Designing a minibinder against a SigE family sigma factor

The target is a SigE family RNA polymerase sigma factor from Nakamurella, possibly a single domain of it.

Target sequence: MEFEGFVKAELAGLTRFAGVLAGDRQLAHDVLIDALLVASGRWADIGPMSNPVAYVRRIIVFTFLADYRKTLRRRTTPSSDNGLLDVSRQDGTGQVDNRRLLDGLLRQLPRQQRTAVVLRYYLDYDDTTVAEAMHTSTSSVRSNISRALASLRVTPDILQLKEDFG

Starting binder sequence: MSRYFRRAIRLIRRLAAASTLREVLSGLWGRPPTDEEVRYYRRMIEIVAEEDARNGGPSDDDLAA

Predicted structure:
Amino acid sequence: MEFEGFVKAELAGLTRFAGVLAGDRQLAHDVLIDALLVASGRWADIGPMSNPVAYVRRIIVFTFLADYRKTLRRRTTPSSDNGLLDVSRQDGTGQVDNRRLLDGLLRQLPRQQRTAVVLRYYLDYDDTTVAEAMHTSTSSVRSNISRALASLRVTPDILQLKEDFG
Amino acid sequence: MSRYFRRAIRLIRRLAAASTLREVLSGLWGRPPTDEEVRYYRRMIEIVAEEDARNGGPSDDDLAA
Repeated sequence: MEFEGFVKAELAGLTRFAGVLAGDRQLAHDVLIDALLVASGRWADIGPMSNPVAYVRRIIVFTFLADYRKTLRRRTTPSSDNGLLDVSRQDGTGQVDNRRLLDGLLRQLPRQQRTAVVLRYYLDYDDTTVAEAMHTSTSSVRSNISRALASLRVTPDILQLKEDFG
Repeated sequence: MSRYFRRAIRLIRRLAAASTLREVLSGLWGRPPTDEEVRYYRRMIEIVAEEDARNGGPSDDDLAA
């Protein structure tokens, strides 16, 4: 599959993912463009993969973390958490999986909570790896994840998802 | 014009060749672009393409990033 065809098919989803991760419209856009530039230069290796969209998402996360570490070192506050992307939903008759519903809710979390959850559940990092990526302690990572999960459980949509926790 | 912005414009040009500029911008922003935004990016694509043609391709500064 050519890179341009891949982007045409996946751009809307990648934009939404970057928006969930970054929480700020301008940052999400910058991270997405950088990640696509990296992917374009490596497309000979990425395109033949069994799941190239998952790999491109990893590039988005690595690009975001590079900016996150730079911003955190300068002690920039997360005051831009309201920079959500305005993506219109196309509500089909198909069912939305739990991951997509969670994406919408993650966009409302404070930046550190959102970052910790995305690294833990999208990249499957353990707490130590998340802490290193975020330049914080494992206790802070656990606290951020615990608070994020608690926040998600208080919404009406989360109450319906709890039926699957037997 | 920054080196990053020129690289972004070249990417947008490549993507627009497989679809349309409106579709690419809509996907990047998560909303339809305005007519003014389309005209602006069309103009930027022209400028970068003219620069690349004069230089025999993208400059080393643009590629070194």

All structures and outcomes here come from computer prediction, and none has been measured in the lab.

The first trial is R14M, in the binder's first helix. The starting design has no reliably predicted position on the target, so R14 has no known partners. Predicted affinity falls. The methionine variant also fails to settle, leaving no contacts to explain the drop.

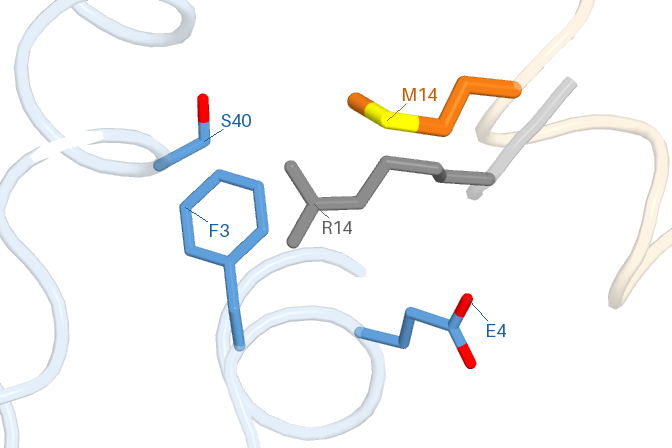
R14M beside target F3, E4 and S40, with the old side chain gray, the new one orange and target residues blue. These views use one predicted model apiece and draw its polar contacts as dashes; some don't hold up in repeat predictions, and the text doesn't count them.

The second trial, L15Q, makes the neighboring leucine polar, again with no established contacts to go on. The variant is expected to be a weaker binder. Its placement stays uncertain, and the loss of a hydrophobic side chain is only a possible cause.

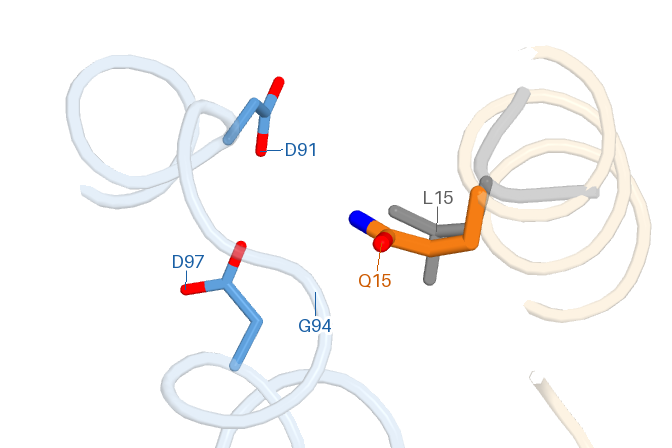
L15Q near target D91, G94 and D97, with the old binder overlaid on the new pose.

R14F puts an aromatic ring in place of the starting design's arginine, whose partners are still unknown. The predicted effect is negative, and no dependable pose emerges. Both hydrophobic replacements fare worse than arginine, which hints that its charge is useful.

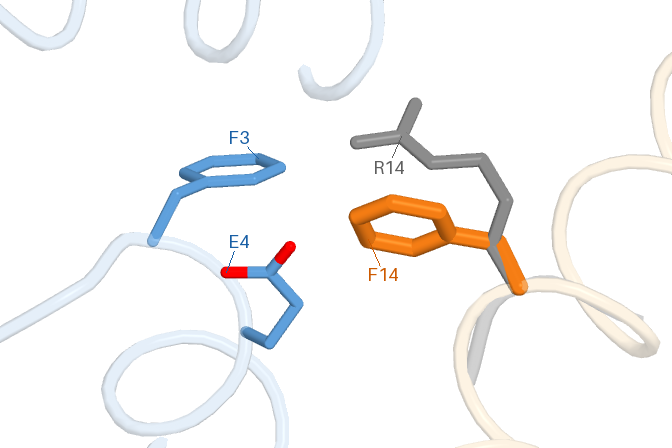
R14F near target F3 and E4, with the old binder overlaid on the new pose.

A18V enlarges an alanine farther along the first helix, also without assigned contacts. Predicted affinity rises sharply. The binder now adopts a defined pose, with V18 resting against target E4 and its backbone hydrogen-bonding to target K8. Valine's extra methyl groups probably supply a nonpolar surface for the carbon stem of the glutamate. This variant becomes the working design.

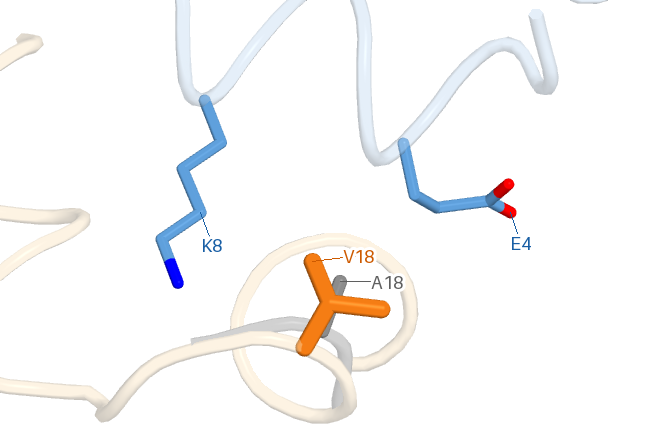
A18V with target E4 and K8.

Next, L28A shortens a leucine in the binder's second helix that lies against target L11, L32 and I33. The mutation is expected to reduce affinity greatly. The complex loses its defined arrangement, probably because alanine cannot reach far enough to cover this hydrophobic patch.

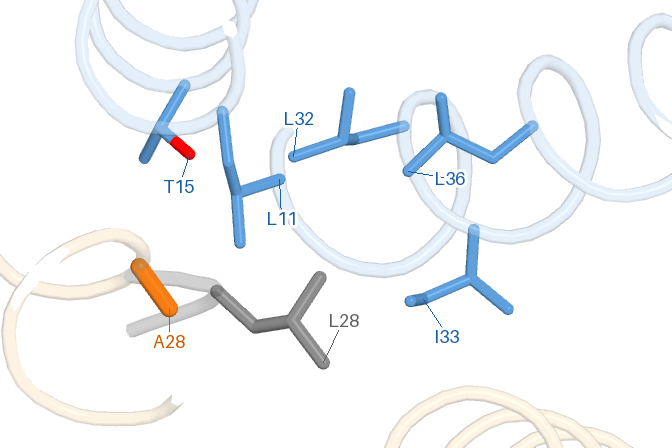
L28A with target L11, T15, L32, I33 and L36.

G30L adds a side chain in the loop after the second helix, where glycine only grazes target T15. Predicted affinity is higher. L30 sits against target A12, T15 and R16, plausibly covering surface that glycine leaves bare.

The binder also shifts, so the benefit may be spread out. Its Y4 meets target R74, its R7 forms a salt bridge with target D34, and its L11 reaches target I33. In exchange, binder L11 leaves target F3, binder R14 leaves target E4, and V18 loses its backbone hydrogen bond. G30L joins A18V in the working design.

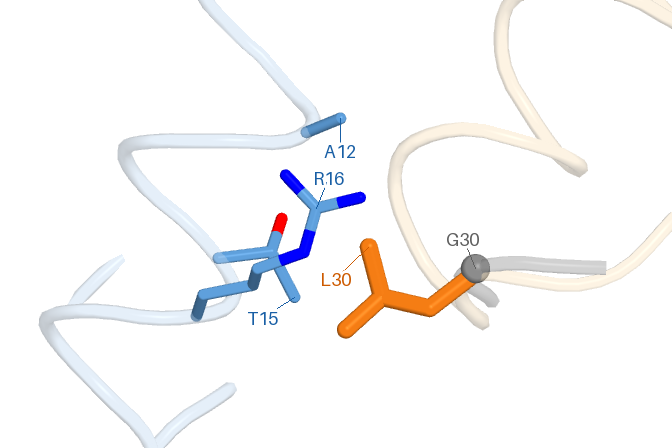
G30L with target A12, T15 and R16, the old binder overlaid on the new pose.

R31E reverses the charge of the next loop residue, an arginine lying against the similarly charged target R89. The variant is expected to be a much weaker binder, and it can no longer be placed with confidence. Although a glutamate might seem to suit R89, simple charge pairing does not account for this result.

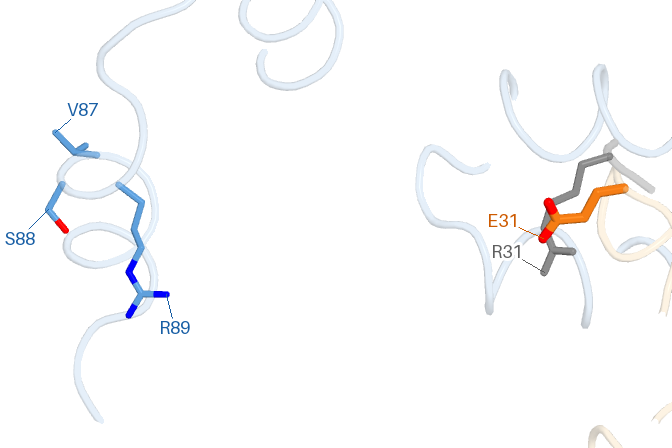
R31E with target V87, S88 and R89.

Y4R changes a tyrosine near the start of the first helix. The tyrosine contacts target D30 and R74, hydrogen-bonding to the backbone of D30 and also to R74. This mutation is expected to enhance affinity. R4 keeps the contact with D30 and forms a salt bridge with target D34, while binder R7 gives up its own bridge to that residue. Binder L11 regains target F3, and binder R14 regains target E4.

A positive side chain likely suits the two aspartates well enough to offset the nearby positive charge of R74, though the recovered contacts may help too. The working design now carries A18V, G30L and Y4R.

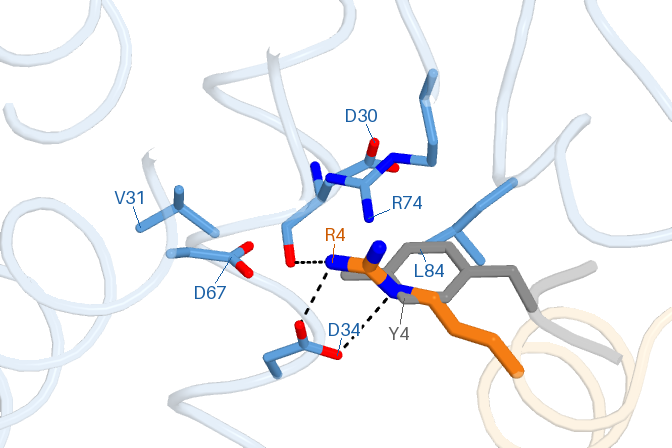
Y4R with target D30, V31, D34, D67, R74 and L84.

W29H puts a smaller, more polar ring in the second helix, where tryptophan only brushes target R25, H29 and L85. Predicted affinity falls steeply. The binder takes a different pose, with the histidine making slight contact with target R16 and V20. The tryptophan's light contacts hardly explain so large a loss, so it may instead help hold the binder in shape.

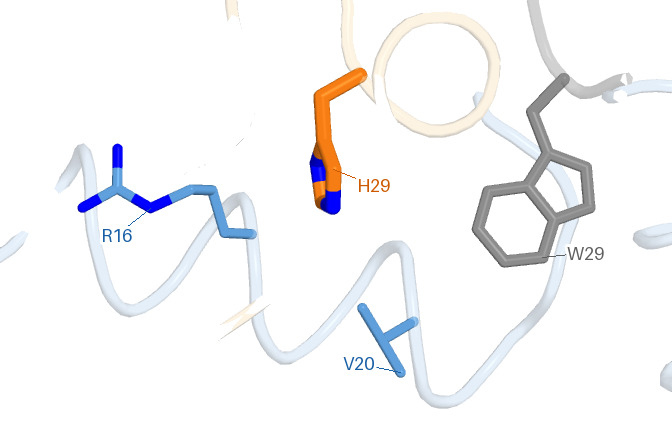
W29H with target R16 and V20, the old binder overlaid on the new pose.

L30M exchanges the loop leucine, which touches target A12, T15 and R16, for an unbranched side chain. Predicted affinity is lower. Methionine keeps T15 and R16 but misses A12, and as the binder shifts, its L11 loses target I33. There are gains too: binder L28 meets target I33, and the backbones of binder V18 and W29 hydrogen-bond to target K8 and R25, respectively. These evidently do not compensate, and leucine's branched shape may simply fit better. L30 stays.

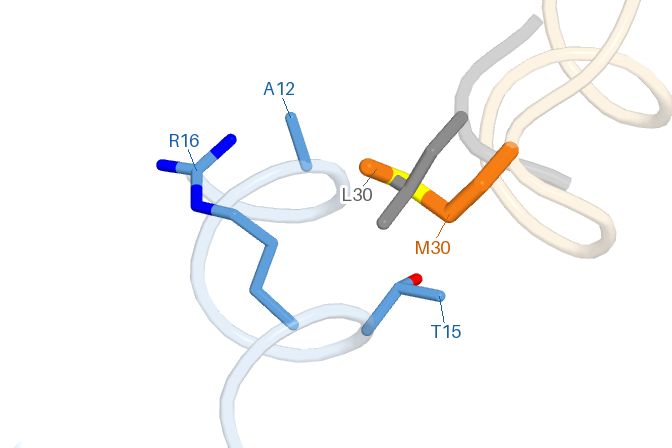
L30M with target A12, T15 and R16.

A8I enlarges a first-helix alanine that has only marginal contact with target I33. Predicted affinity is essentially unchanged. Isoleucine does settle against I33, but the pose moves: binder L11 loses that same residue, binder S19 leaves target K8, and binder R31 approaches the positive charge of target R25. The gain and the losses appear to cancel, and the working design keeps A8.

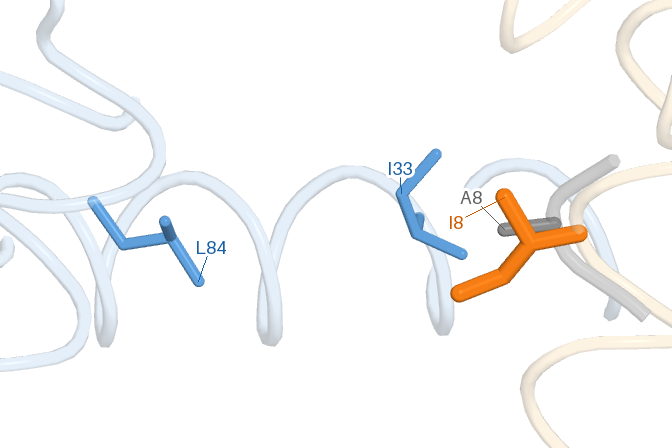
A8I with target I33 and L84.

L11D places an acid in the middle of the binder's first helix, where leucine nestles among target F3, I33, L36 and L37. The predicted effect is strongly negative, and no reliable pose remains. Burying a charge among these hydrophobic residues would strip away its water without offering a partner, which is the likely problem.

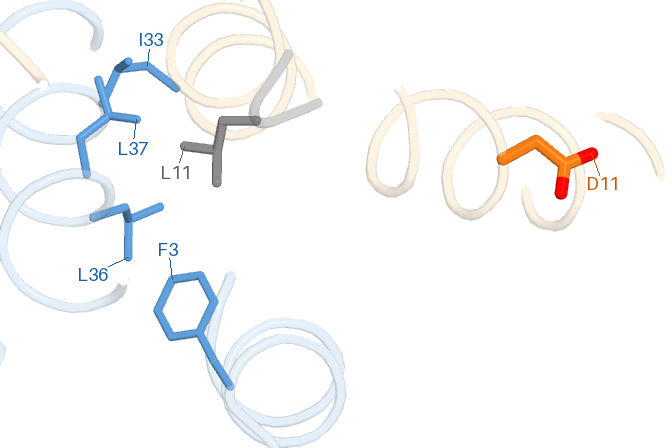
L11D with target F3, I33, L36 and L37, the variant overlaid on the earlier pose.

V18E replaces the valine that rests on target E4. Predicted affinity is far lower. The new glutamate still touches E4, but the contact now brings two acidic side chains together. Taken with the gain from alanine to valine, this suggests that the position needs some nonpolar bulk and tolerates negative charge poorly.

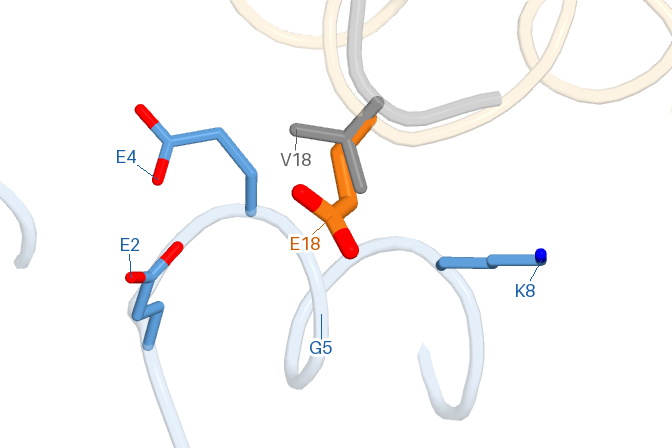
V18E with target E2, E4, G5 and K8.

G27T adds a branched side chain to a second-helix glycine whose backbone hydrogen-bonds to target T15. The variant is expected to bind much more weakly, and its position on the target becomes uncertain. The helix probably passes too close to the target here to accommodate threonine, which is also a poor helix former.

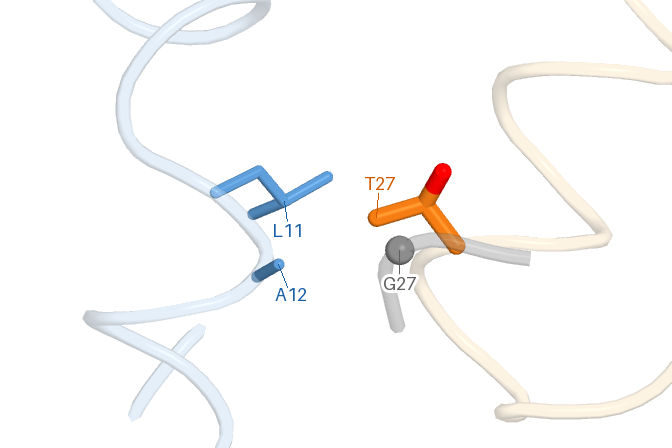
G27T with target L11 and A12.

G27Y tries a large aromatic ring at the same glycine, next to target T15. Predicted affinity drops a long way. Tyrosine retains the backbone hydrogen bond and adds contacts with target L11 and A12, so the contacts alone do not explain the loss. Crowding is a plausible cause that would fit threonine as well.

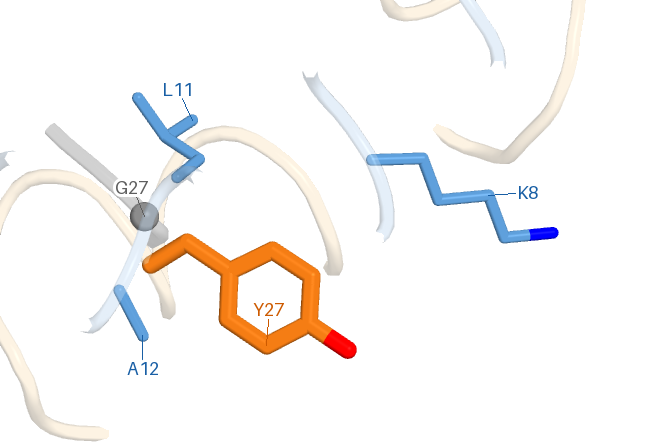
G27Y with target K8, L11 and A12.

R31Q neutralizes the loop arginine, which has no consistent target partner in the current working design. The mutation is expected to reduce affinity severely, and the defined pose disappears. Since both glutamate and glutamine do badly, arginine may stabilize the binder's loop or contribute through longer-range electrostatics. Direct contacts offer no explanation.

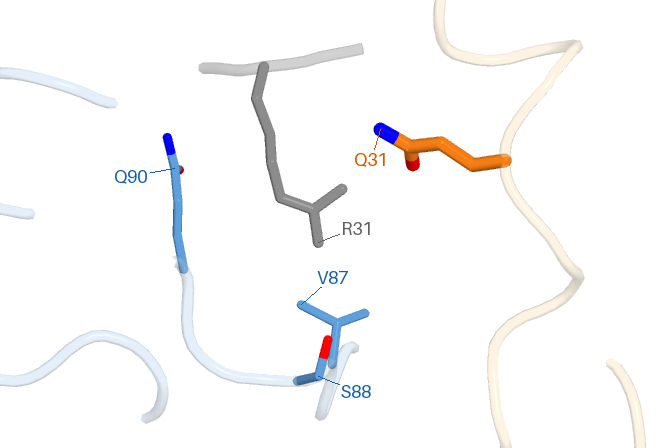
R31Q with target V87, S88 and Q90, the variant overlaid on the earlier pose.

G27A adds just a methyl group to the glycine that hydrogen-bonds to target T15. Predicted affinity stays about level. Alanine preserves that backbone bond and touches target L11 and A12, while binder Y41 gains contact with target L84 and a hydrogen bond to its backbone. Alanine and tyrosine reach the same target residues with very different outcomes, which supports a size limit here. With no clear benefit from the change, G27 stays.

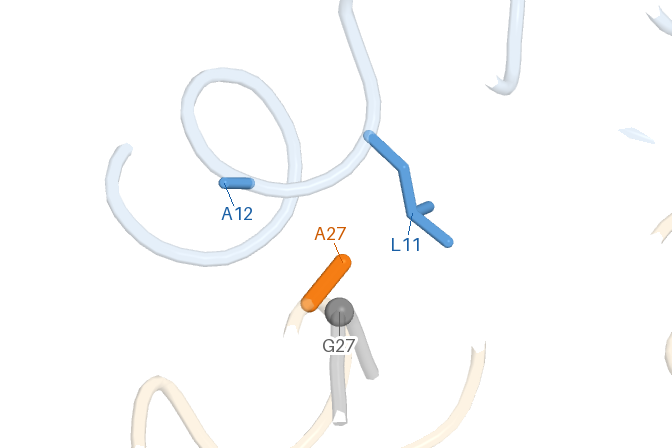
G27A with target L11 and A12.

The best design overall carries Y4R, A18V and G30L. It has a confidently predicted interface and is expected to be a much stronger binder than the starting design.

Final binder sequence: MSRRFRRAIRLIRRLAAVSTLREVLSGLWLRPPTDEEVRYYRRMIEIVAEEDARNGGPSDDDLAA

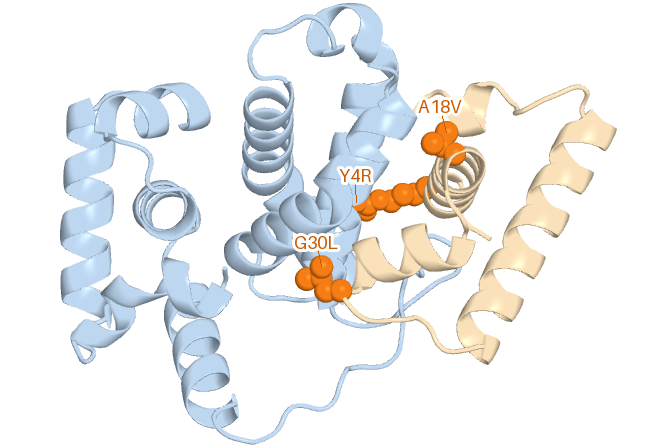
The final complex, with the target pale blue, the binder pale orange and the side chains that differ from the start as orange spheres.

For this target, the predictions favor a hydrophobic center built on two binder leucines. Binder L11 sits among target F3, I33, L36 and L37, and binder L28 covers target L11 while its backbone hydrogen-bonds to target H29. A charge at the first position or a short side chain at the second is predicted to be very costly. Nonpolar residues extend this surface, with valine favored at binder position 18 against target E4, and leucine at position 30 against target A12, T15 and R16. Binder L15 also contacts target E4 and V7.

Around that center, the predictions favor arginines facing the target's acids: binder R4 pairs with target D34, and binder R14 with target E4. An acid at binder position 18 is best avoided. Binder position 27, whose backbone bonds to target T15, should stay as small as glycine or alanine, and extra bulk at position 8 brings no predicted gain. Finally, the predictions favor keeping binder W29 and R31, even though neither owes its apparent importance to any firm contact in the final design.